Stepwise edits to a nanobody against a Chromatiaceae cytochrome c domain protein

The target was a cytochrome C Planctomycete-type domain-containing protein from Chromatiaceae.

Target sequence: MKTTMNASVIVLPLAMCLSACGQQPNVTFKKDVQPILNTHCAECHLKGGQGFEASGFLVESYESVMKGTKFGPVVVAGDPLSSSLYRLVAGEVDQSIRMPHGKDPISETQIATIEQWIEQGAKKD

Starting nanobody (VHH), numbered sequentially along the chain: EVQLVESGGGLVQAGESLRLSCAASGSISSFFTTGWYRQPPGKQREGVAAIYRNRGALYAESVKGRFAISKANAKNTVYLQMNSLRPEDTAVYYCKVRLNNVYYWGQGTQVTVSS

In silico complex, binder last:
Amino acid sequence: MKTTMNASVIVLPLAMCLSACGQQPNVTFKKDVQPILNTHCAECHLKGGQGFEASGFLVESYESVMKGTKFGPVVVAGDPLSSSLYRLVAGEVDQSIRMPHGKDPISETQIATIEQWIEQGAKKD
Amino acid sequence: EVQLVESGGGLVQAGESLRLSCAASGSISSFFTTGWYRQPPGKQREGVAAIYRNRGALYAESVKGRFAISKANAKNTVYLQMNSLRPEDTAVYYCKVRLNNVYYWGQGTQVTVSS
């Protein structure tokens, strides 16, 4: 039997899970994802940046991120495995194209935030 | 601390099937993501299939229709059924889970598909 998330499950200890036990926090672009992109991606992915010139991908707003590159979207809402944004930051691509290019990977916590954002539907707010 | 142990790999001929298992030391119903990833020879790891708590099972395009991910909560085990195997499916297969914002990985099991 496949089990979905127990939104009402009380985690250990039981008293801690009143309304959102076992439920992931909502992750939004504005609150959670944009700061990651501003910190790690903006150098190359704002207008005038080498990454923008190469792909057309701008990280300056929710709308620009969801528009994606000249080759198509980088986010498929609800599907992190199909979302190149996730694969590129997670290093699940050829090392020569991993993002941020030429820099250390972003933290696993930041990767997980992006994955969760996409899974939850890639919401703006 | 979550520990994951993969099994079920091996050498098979193209067109055959294998079933991989991933035994978890924790309750798999508590994981936010449970999935299978693979690393082909000389390449980096790539996602194959994952069960997301709120989305169900999702698959890489290259395996849709051939592979099926499932879990048995009572056995704390995640499965990957791999049908119609091809030589390009040759890889080390890893189980990965996410609990909160932490990823845990198994050590991998080798799958080799000969033509």
């Amino acid at each position: 039997m496949k089990t979905t998330m127990n939104a009402s499950v009380i985690v250990l200890p039981l008293a801690m899970c009143l309304s959102a036990c076992g439920q992931q926090p909502n992750v939004t672009f504005k609150k959670d994802v944009q700061p990651i992109l501003n910190t790690h991606c903006a150098e190359c992915h704002l207008k005038g940046g080498q990454g923008f010139e190469a792909s057309g991908f701008l990280v300056e707003s929710y709308e620009s991120v969801m528009k994606g590159t000249k080759f198509g979207p980088v986010v498929v809402a609800g599907d992190p495995l199909s979302s190149s944004l996730y694969r590129l930051v997670a290093g699940e691509v050829d090392q020569s194209i991993r993002m941020p290019h030429g820099k250390d990977p972003i933290s696993e916590t930041q990767i997980a935030t992006i994955e969760q954002w996409i899974e939850q539907g890639a919401k703006k707010d | 601390e979550v520990q994951l142990v993969e099994s079920g790999g091996g050498l098979v001929q193209a067109g055959e099937s294998l079933r991989l298992s991933c035994a978890a030391s924790g309750s798999i119903s508590s994981f936010f993501t449970t999935g299978w990833y693979r690393q082909p020879p000389g390449k980096q790891r790539e996602g194959v299939a994952a069960i997301y708590r709120n989305r169900g099972a999702l698959y890489a395009e290259s395996v849709k229709g051939r592979f099926a991910i499932s879990k048995a909560n009572a056995k704390n085990t995640v499965y990957l059924q791999m049908n119609s195997l091809r030589p390009e499916d040759t890889a080390v297969y890893y189980c990965k889970v996410r609990l909160n914002n932490v990823y845990y990985w198994g050590q991998g099991t080798q799958v080799t598909v000969s033509s």

All structures and changes in binding described here were predicted by computation, and none was measured.

In step 1, the predicted outcome of F32L/L58I/N101E was a loss of binding. In the starting binder, F32 had rested against target Q24, L58 against target D79, and N101 against target T109 and A112. The variant could not be placed reliably on the target, and no single edit could be blamed. The starting sequence remained the working design.

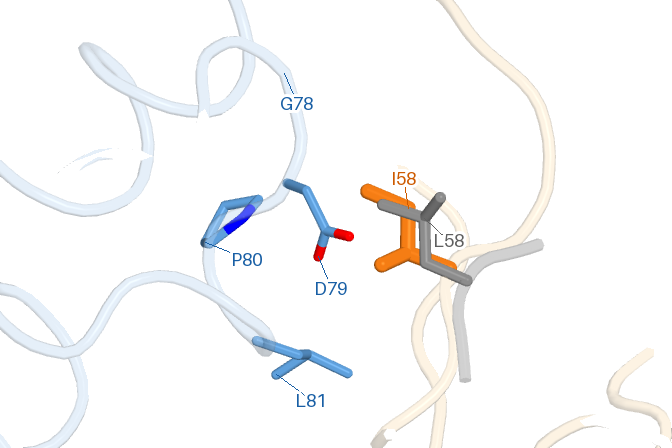
L58I near target D79 and L81, with the old side chain in gray, the new one in orange and target residues in blue. Each close-up shows one of several predicted models, with close polar atoms joined by dashes; only those that persist from model to model count as bonds in the text.

Step 2, Y52D/L58I/R98N, was estimated to weaken binding. Binder Y52 had hydrogen-bonded to target E115, and binder R98 had formed salt bridges with target E115 and E119. No dependable structure of the new complex emerged. Adding an acid and removing a base near these glutamates may have been unfavorable, but the effects were not separated, and the edits were dropped.

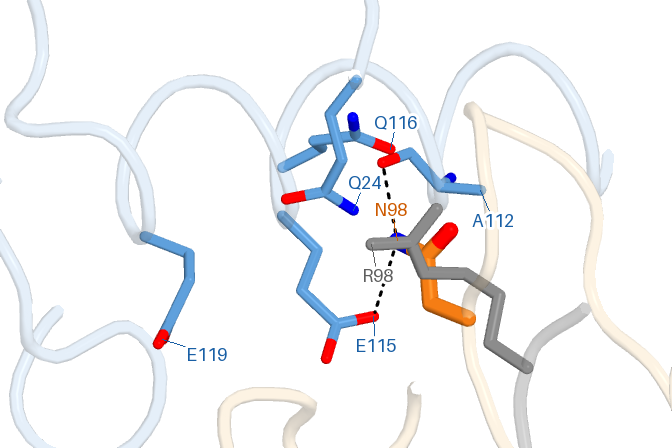
R98N with target A112, E115, Q116 and E119.

Given K96P, the step 3 variant was expected to fall far short of the working design. Binder K96, at the base of CDR3, had hydrogen-bonded to target Y86. Proline cannot supply that bond and may also have distorted the strand leading into the loop, although the variant's placement was too uncertain to show this.

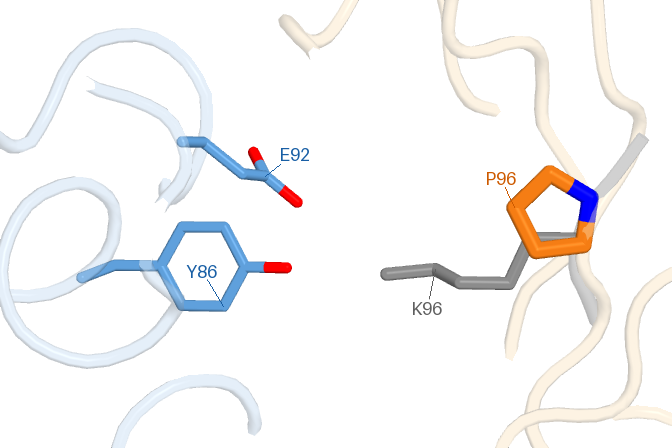
K96P laid onto the earlier design's pose, with target Y86 and E92.

Per the model, A50F in step 4 probably impaired recognition of the target severely. Binder A50, in CDR2, had only grazed target L81. The variant had no convincing binding arrangement, so crowding by the much larger phenyl ring remained an inference.

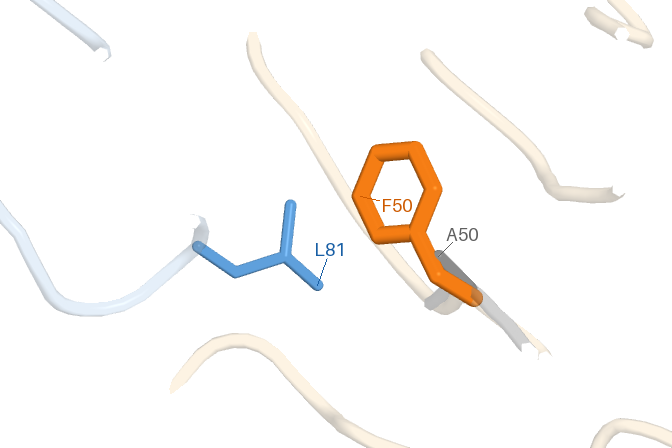
A50F laid onto the earlier design's pose, with target L81.

Carrying R98E in step 5, the binder was predicted to attach far less firmly. The CDR3 arginine had lain against target A112 and paired with target E115 and E119. No reliable contacts could be assigned to the glutamate, but it would presumably be repelled by those two carboxylates.

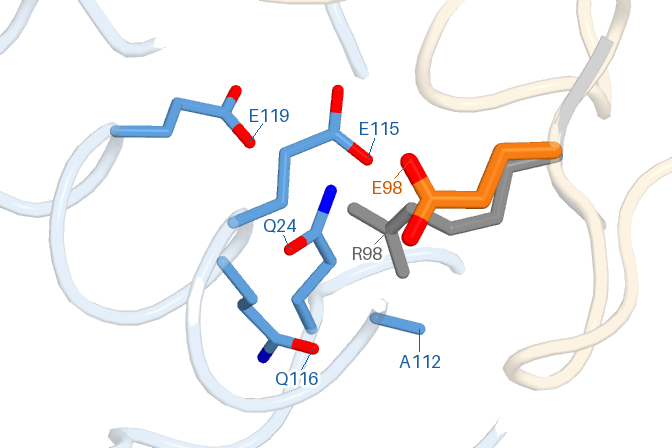
R98E laid onto the earlier design's pose, with target A112, E115 and E119.

In step 6, L58R likely made the nanobody a tighter binder, as computed. Leucine at this CDR2 position had simply touched target D79. Arginine kept that contact, added a salt bridge to the aspartate and reached target L81, so matching an acid with a positive charge plausibly explained the gain. Nearby, binder Y52 moved its hydrogen bond from target E115 to the backbone of target L81, while binder T33 took up a bond to E115. L58R entered the working design.

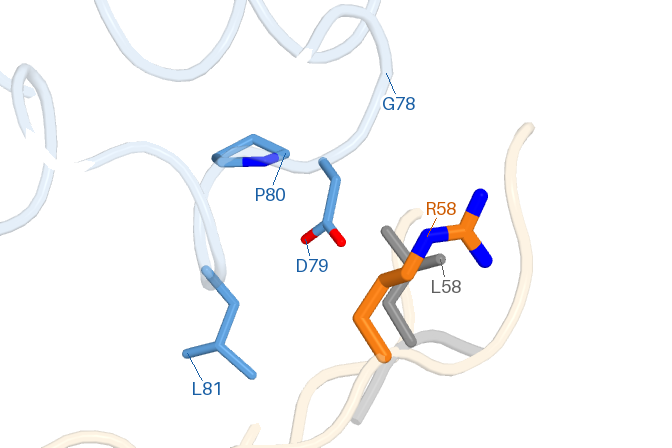
L58R with target G78, D79, P80 and L81.

The computed outcome of Y52L in step 7 was a large loss of binding. The CDR2 tyrosine had spanned target P80, L81, E115 and E119 while bonding to the L81 backbone. The variant's position on the target was unresolved, but leucine has neither the broad ring nor the hydroxyl and probably could not bridge these residues.

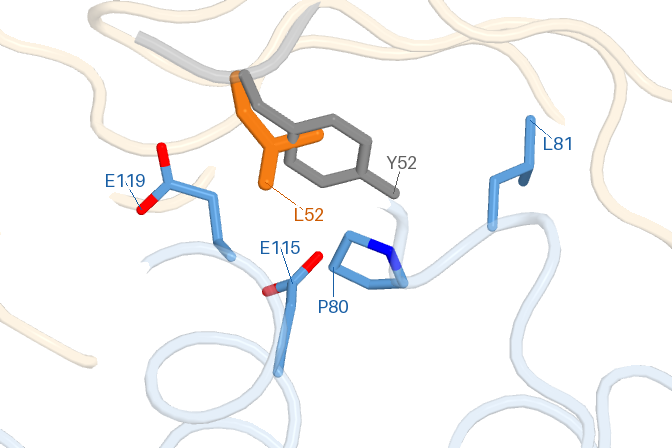
Y52L laid onto the earlier design's pose, with target P80, L81, E115 and E119.

Step 8, Y103H, was estimated to weaken binding. In CDR3, Y103 had contacted target E108, I111, A112 and E115, with a hydrogen bond to E115. Histidine bonded to both glutamates but kept its packing only with A112. Salt bridges appeared from binder R45 to target E92 and from binder K96 to target E115, whereas binder T33 lost target E115 and binder F32 lost target Q24. In this sequence the losses apparently outweighed the new polar contacts, and the edit was set aside.

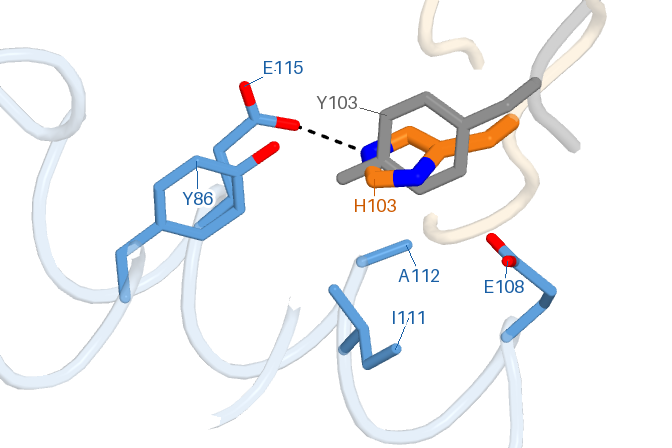
Y103H with target E108, I111, A112 and E115.

Given T33I/N101R/Y103H, the step 9 variant was expected to bind less well than the working design. Binder I33, in CDR1, lay against target E115 and E119 without threonine's hydrogen bond. Binder R101 exchanged contacts with target T109 and A112 for one with T113 and a salt bridge to D32, and binder H103 again bonded to target E108 and E115. A backbone hydrogen bond from binder N54 to target E119 was among the losses elsewhere. These mixed changes did not identify a cause.

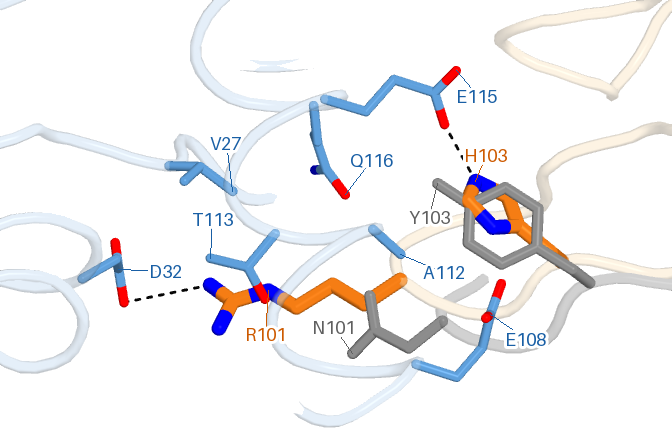
Y103H and N101R with target D32, E108, T113 and E115.

Per the model, R98V in step 10 probably impaired recognition greatly. In the working design, R98 had touched target A112, formed a salt bridge with E115 and hydrogen-bonded to Q116. The variant gave no trustworthy complex. A short, branched, nonpolar side chain would likely leave these polar target groups without a partner.

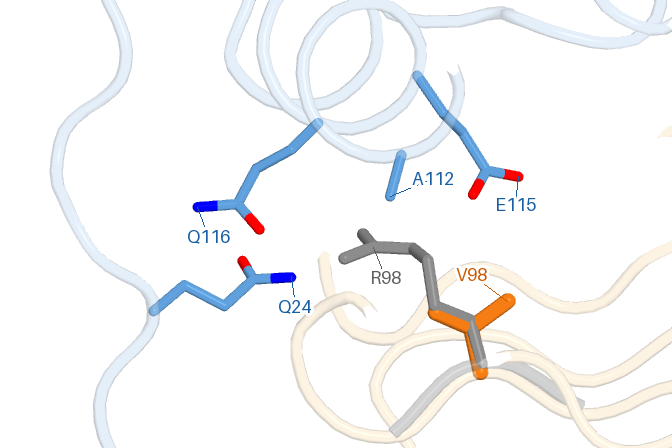
R98V laid onto the earlier design's pose, with target A112, E115 and Q116.

Carrying T33I/R98N/N101R in step 11, the binder was predicted to attach more firmly. Binder I33 again traded a hydrogen bond for packing against target E115 and E119. Binder N98 hydrogen-bonded to target E115 and the A112 backbone, and binder K96 supplied a salt bridge to E115 in place of the one R98 had made. Binder R101 paired with target D32, lay along target V27, A112, T113 and Q116, and bonded to Q116 through its own backbone. Binder R55 also gained a bond to the backbone of target A77. The positive charges seemed better distributed over the target's acids, although this step alone could credit no single edit. All three joined L58R in the working design.

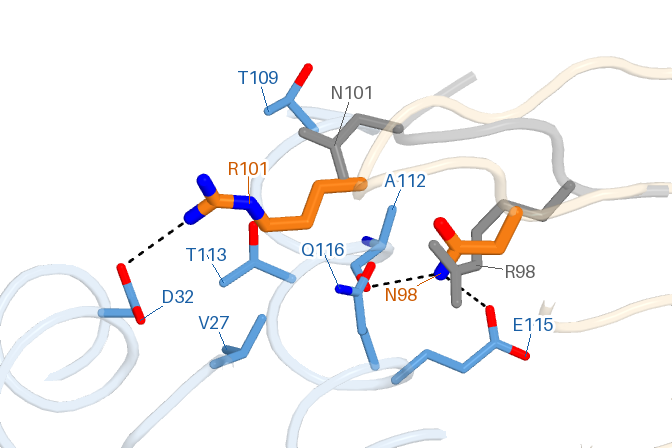
N101R and R98N with target V27, D32, A112, T113, E115 and Q116.

The predicted outcome of N98T in step 12 was a large loss of binding. Threonine only brushed target A112, E115 and Q116, and both of asparagine's hydrogen bonds disappeared. Together with the valine result, this suggested that a side chain branching close to the backbone lacked the reach or geometry needed here, even when polar.

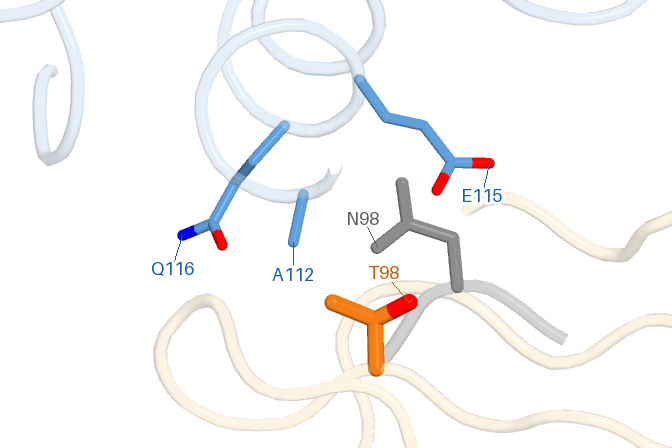
N98T with target A112, E115 and Q116.

Step 13, N100Y, was estimated to weaken binding. Binder N100, in CDR3, had rested on target P25, whereas tyrosine contacted and hydrogen-bonded to target Q24. The adjacent binder R101 lost its packing against target A112 and Q116, and binder R55 lost its bond to target A77. The larger residue may have gained its own contact at the expense of others.

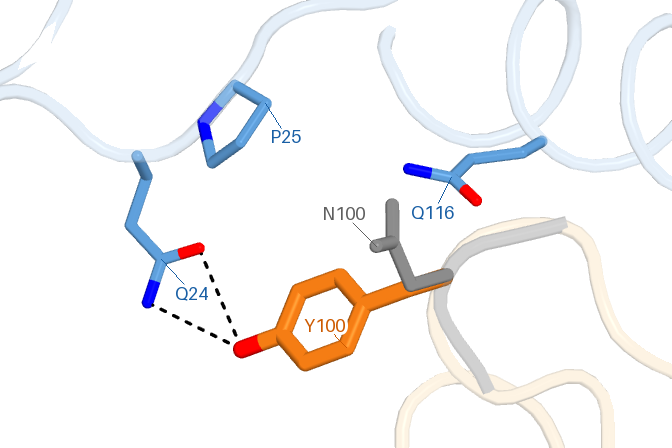
N100Y with target Q24, P25 and Q116.

Given R55G, the step 14 variant was expected to fall short of the working design. The CDR2 arginine had bonded to the backbone of target A77 and lain against G78, while glycine made no lasting contact. New hydrogen bonds from binder Y37 to target Y86 and from binder Y52 to target D79 apparently did not compensate for the missing side chain.

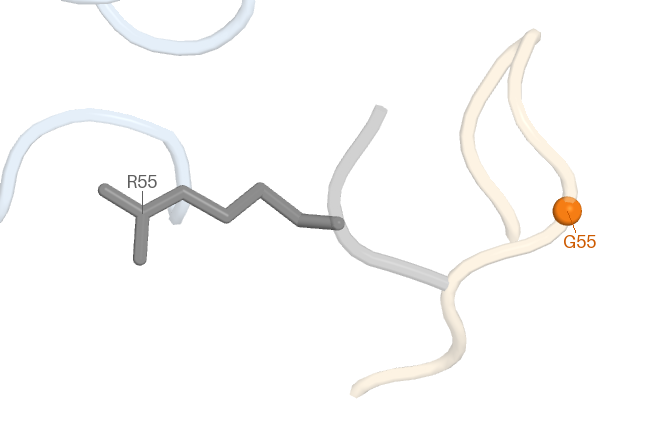
R55G with the old binder laid onto the new pose and no target residue close enough to be drawn.

Per the model, Y103H in step 15 probably enhanced recognition of the target. Histidine kept tyrosine's hydrogen bond to target E115 and added one to E108. Unlike in step 8, it also stayed packed against target E108 and I111 as well as A112. Elsewhere, the backbone of binder F31 gained a bond to target Q24. The residues introduced in step 11 had apparently allowed the smaller ring to add a polar contact while giving up little packing. Y103H was carried into the working design.

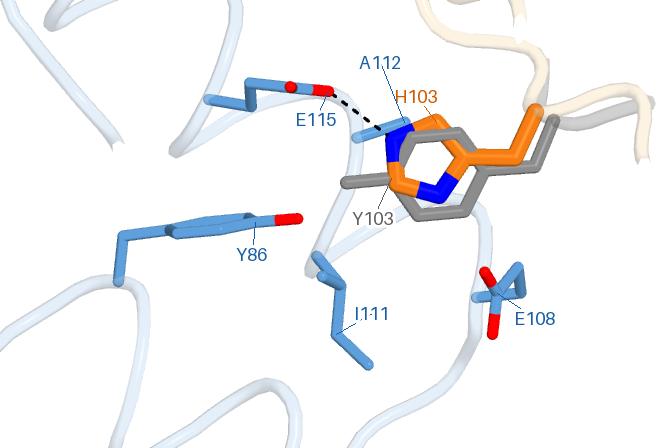
Y103H with target Y86, E108, I111, A112 and E115.

Carrying I33A/Y59P/L99D in step 16, the binder was predicted to attach far less firmly. It adopted a different orientation, with A33 against target L81, whereas I33 had touched target Q116 and E119. Binder Y59 and L99 had only skimmed target L81 and Q24, respectively, and their replacements made no persistent contact. Lost packing or altered loop shape could have been responsible, but the three edits were not tested apart.

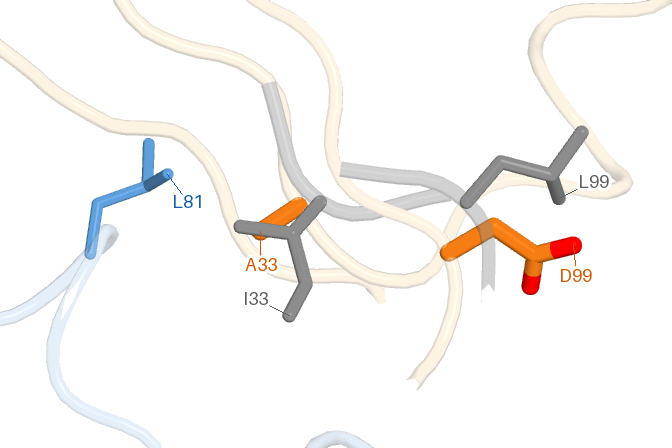
I33A and L99D with target L81, the old binder laid onto the new pose.

In step 17, Y52T likely made the nanobody a looser binder, as modelled. Tyrosine had covered target D79, P80, L81 and E119 and bonded to the L81 backbone. Threonine reached only E119, to which it hydrogen-bonded. As with leucine, the smaller residue seemed unable to connect the two neighboring target helices.

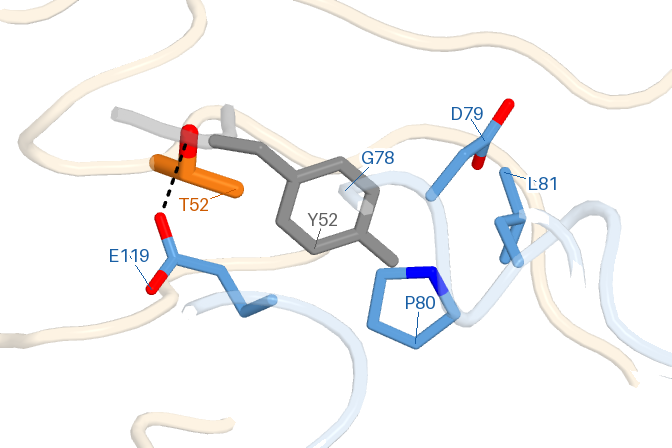
Y52T with target D79, P80, L81 and E119.

The computed outcome of R55F in step 18 was a large loss of binding. Phenylalanine kept neither the bond to target A77 nor the contact with G78. The binder shifted, separating its Y52 from target L81 and its N100 from target P25. Since glycine had cost less in step 14, a rigid nonpolar ring may have been more disruptive here than having no side chain.

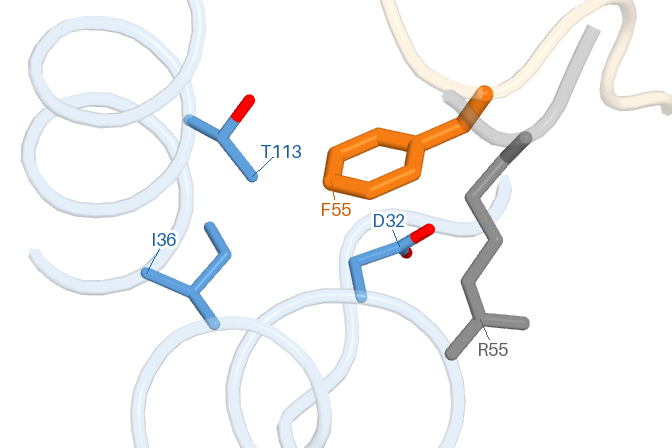
R55F with target D32, I36 and T113, the old binder laid onto the new pose.

Step 19, R101N, was estimated to weaken binding. Restoring the original asparagine kept the contact with target T113 but removed the salt bridge to target D32, the packing with V27 and the bond to Q116. This reversal isolated one edit from step 11 and indicated that the arginine contributed in its own right, probably through both length and charge.

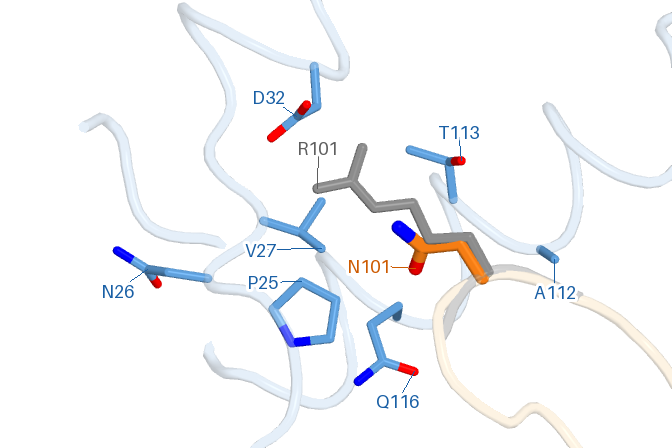
R101N with target V27, D32, T113 and Q116.

The best design overall was that of step 15, which carried T33I/L58R/R98N/N101R/Y103H. It was predicted to bind far better than the starting nanobody, and its interface was modelled with confidence.

Final sequence: EVQLVESGGGLVQAGESLRLSCAASGSISSFFITGWYRQPPGKQREGVAAIYRNRGARYAESVKGRFAISKANAKNTVYLQMNSLRPEDTAVYYCKVNLNRVHYWGQGTQVTVSS

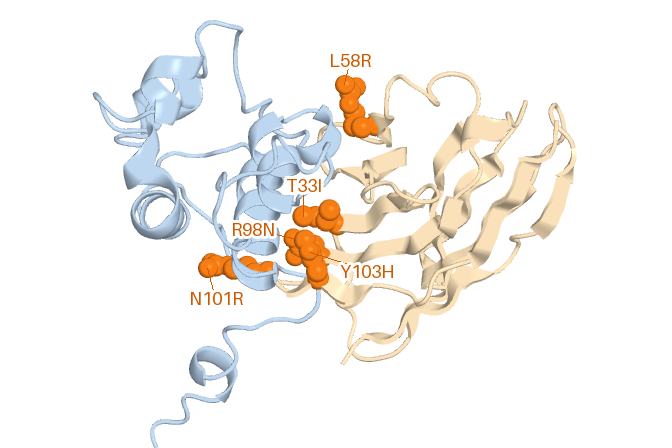
The whole final complex, with the target in pale blue, the binder in pale orange and side chains that differ from the start as orange spheres.

Taken together, the predictions favored a binder that met this acidic surface with well-placed positive charges and hydrogen-bond donors. Binder R58 paired with target D79, R101 with target D32, K96 with target E115, and framework R45 with target E92. In CDR2, they favored tyrosine at 52 to span target D79 to L81 and E119, and arginine at 55 to reach the backbone of target A77.

Along the target helix from E108 to E119, the preferred binder residues were asparagine at 98 and histidine at 103, accompanied by isoleucine at 33, which was never tested alone. The final design differed from the step 9 variant only by R98N, so in that setting a neutral amide was preferred to a further positive charge. Histidine was favored only with the step 11 edits in place, where it kept its packing against target I111. The predictions argued against acidic or short branched residues at binder position 98, proline at 96, bulky rings at 50 and 100, smaller side chains at 52, and the loss of arginine at 55 or 101.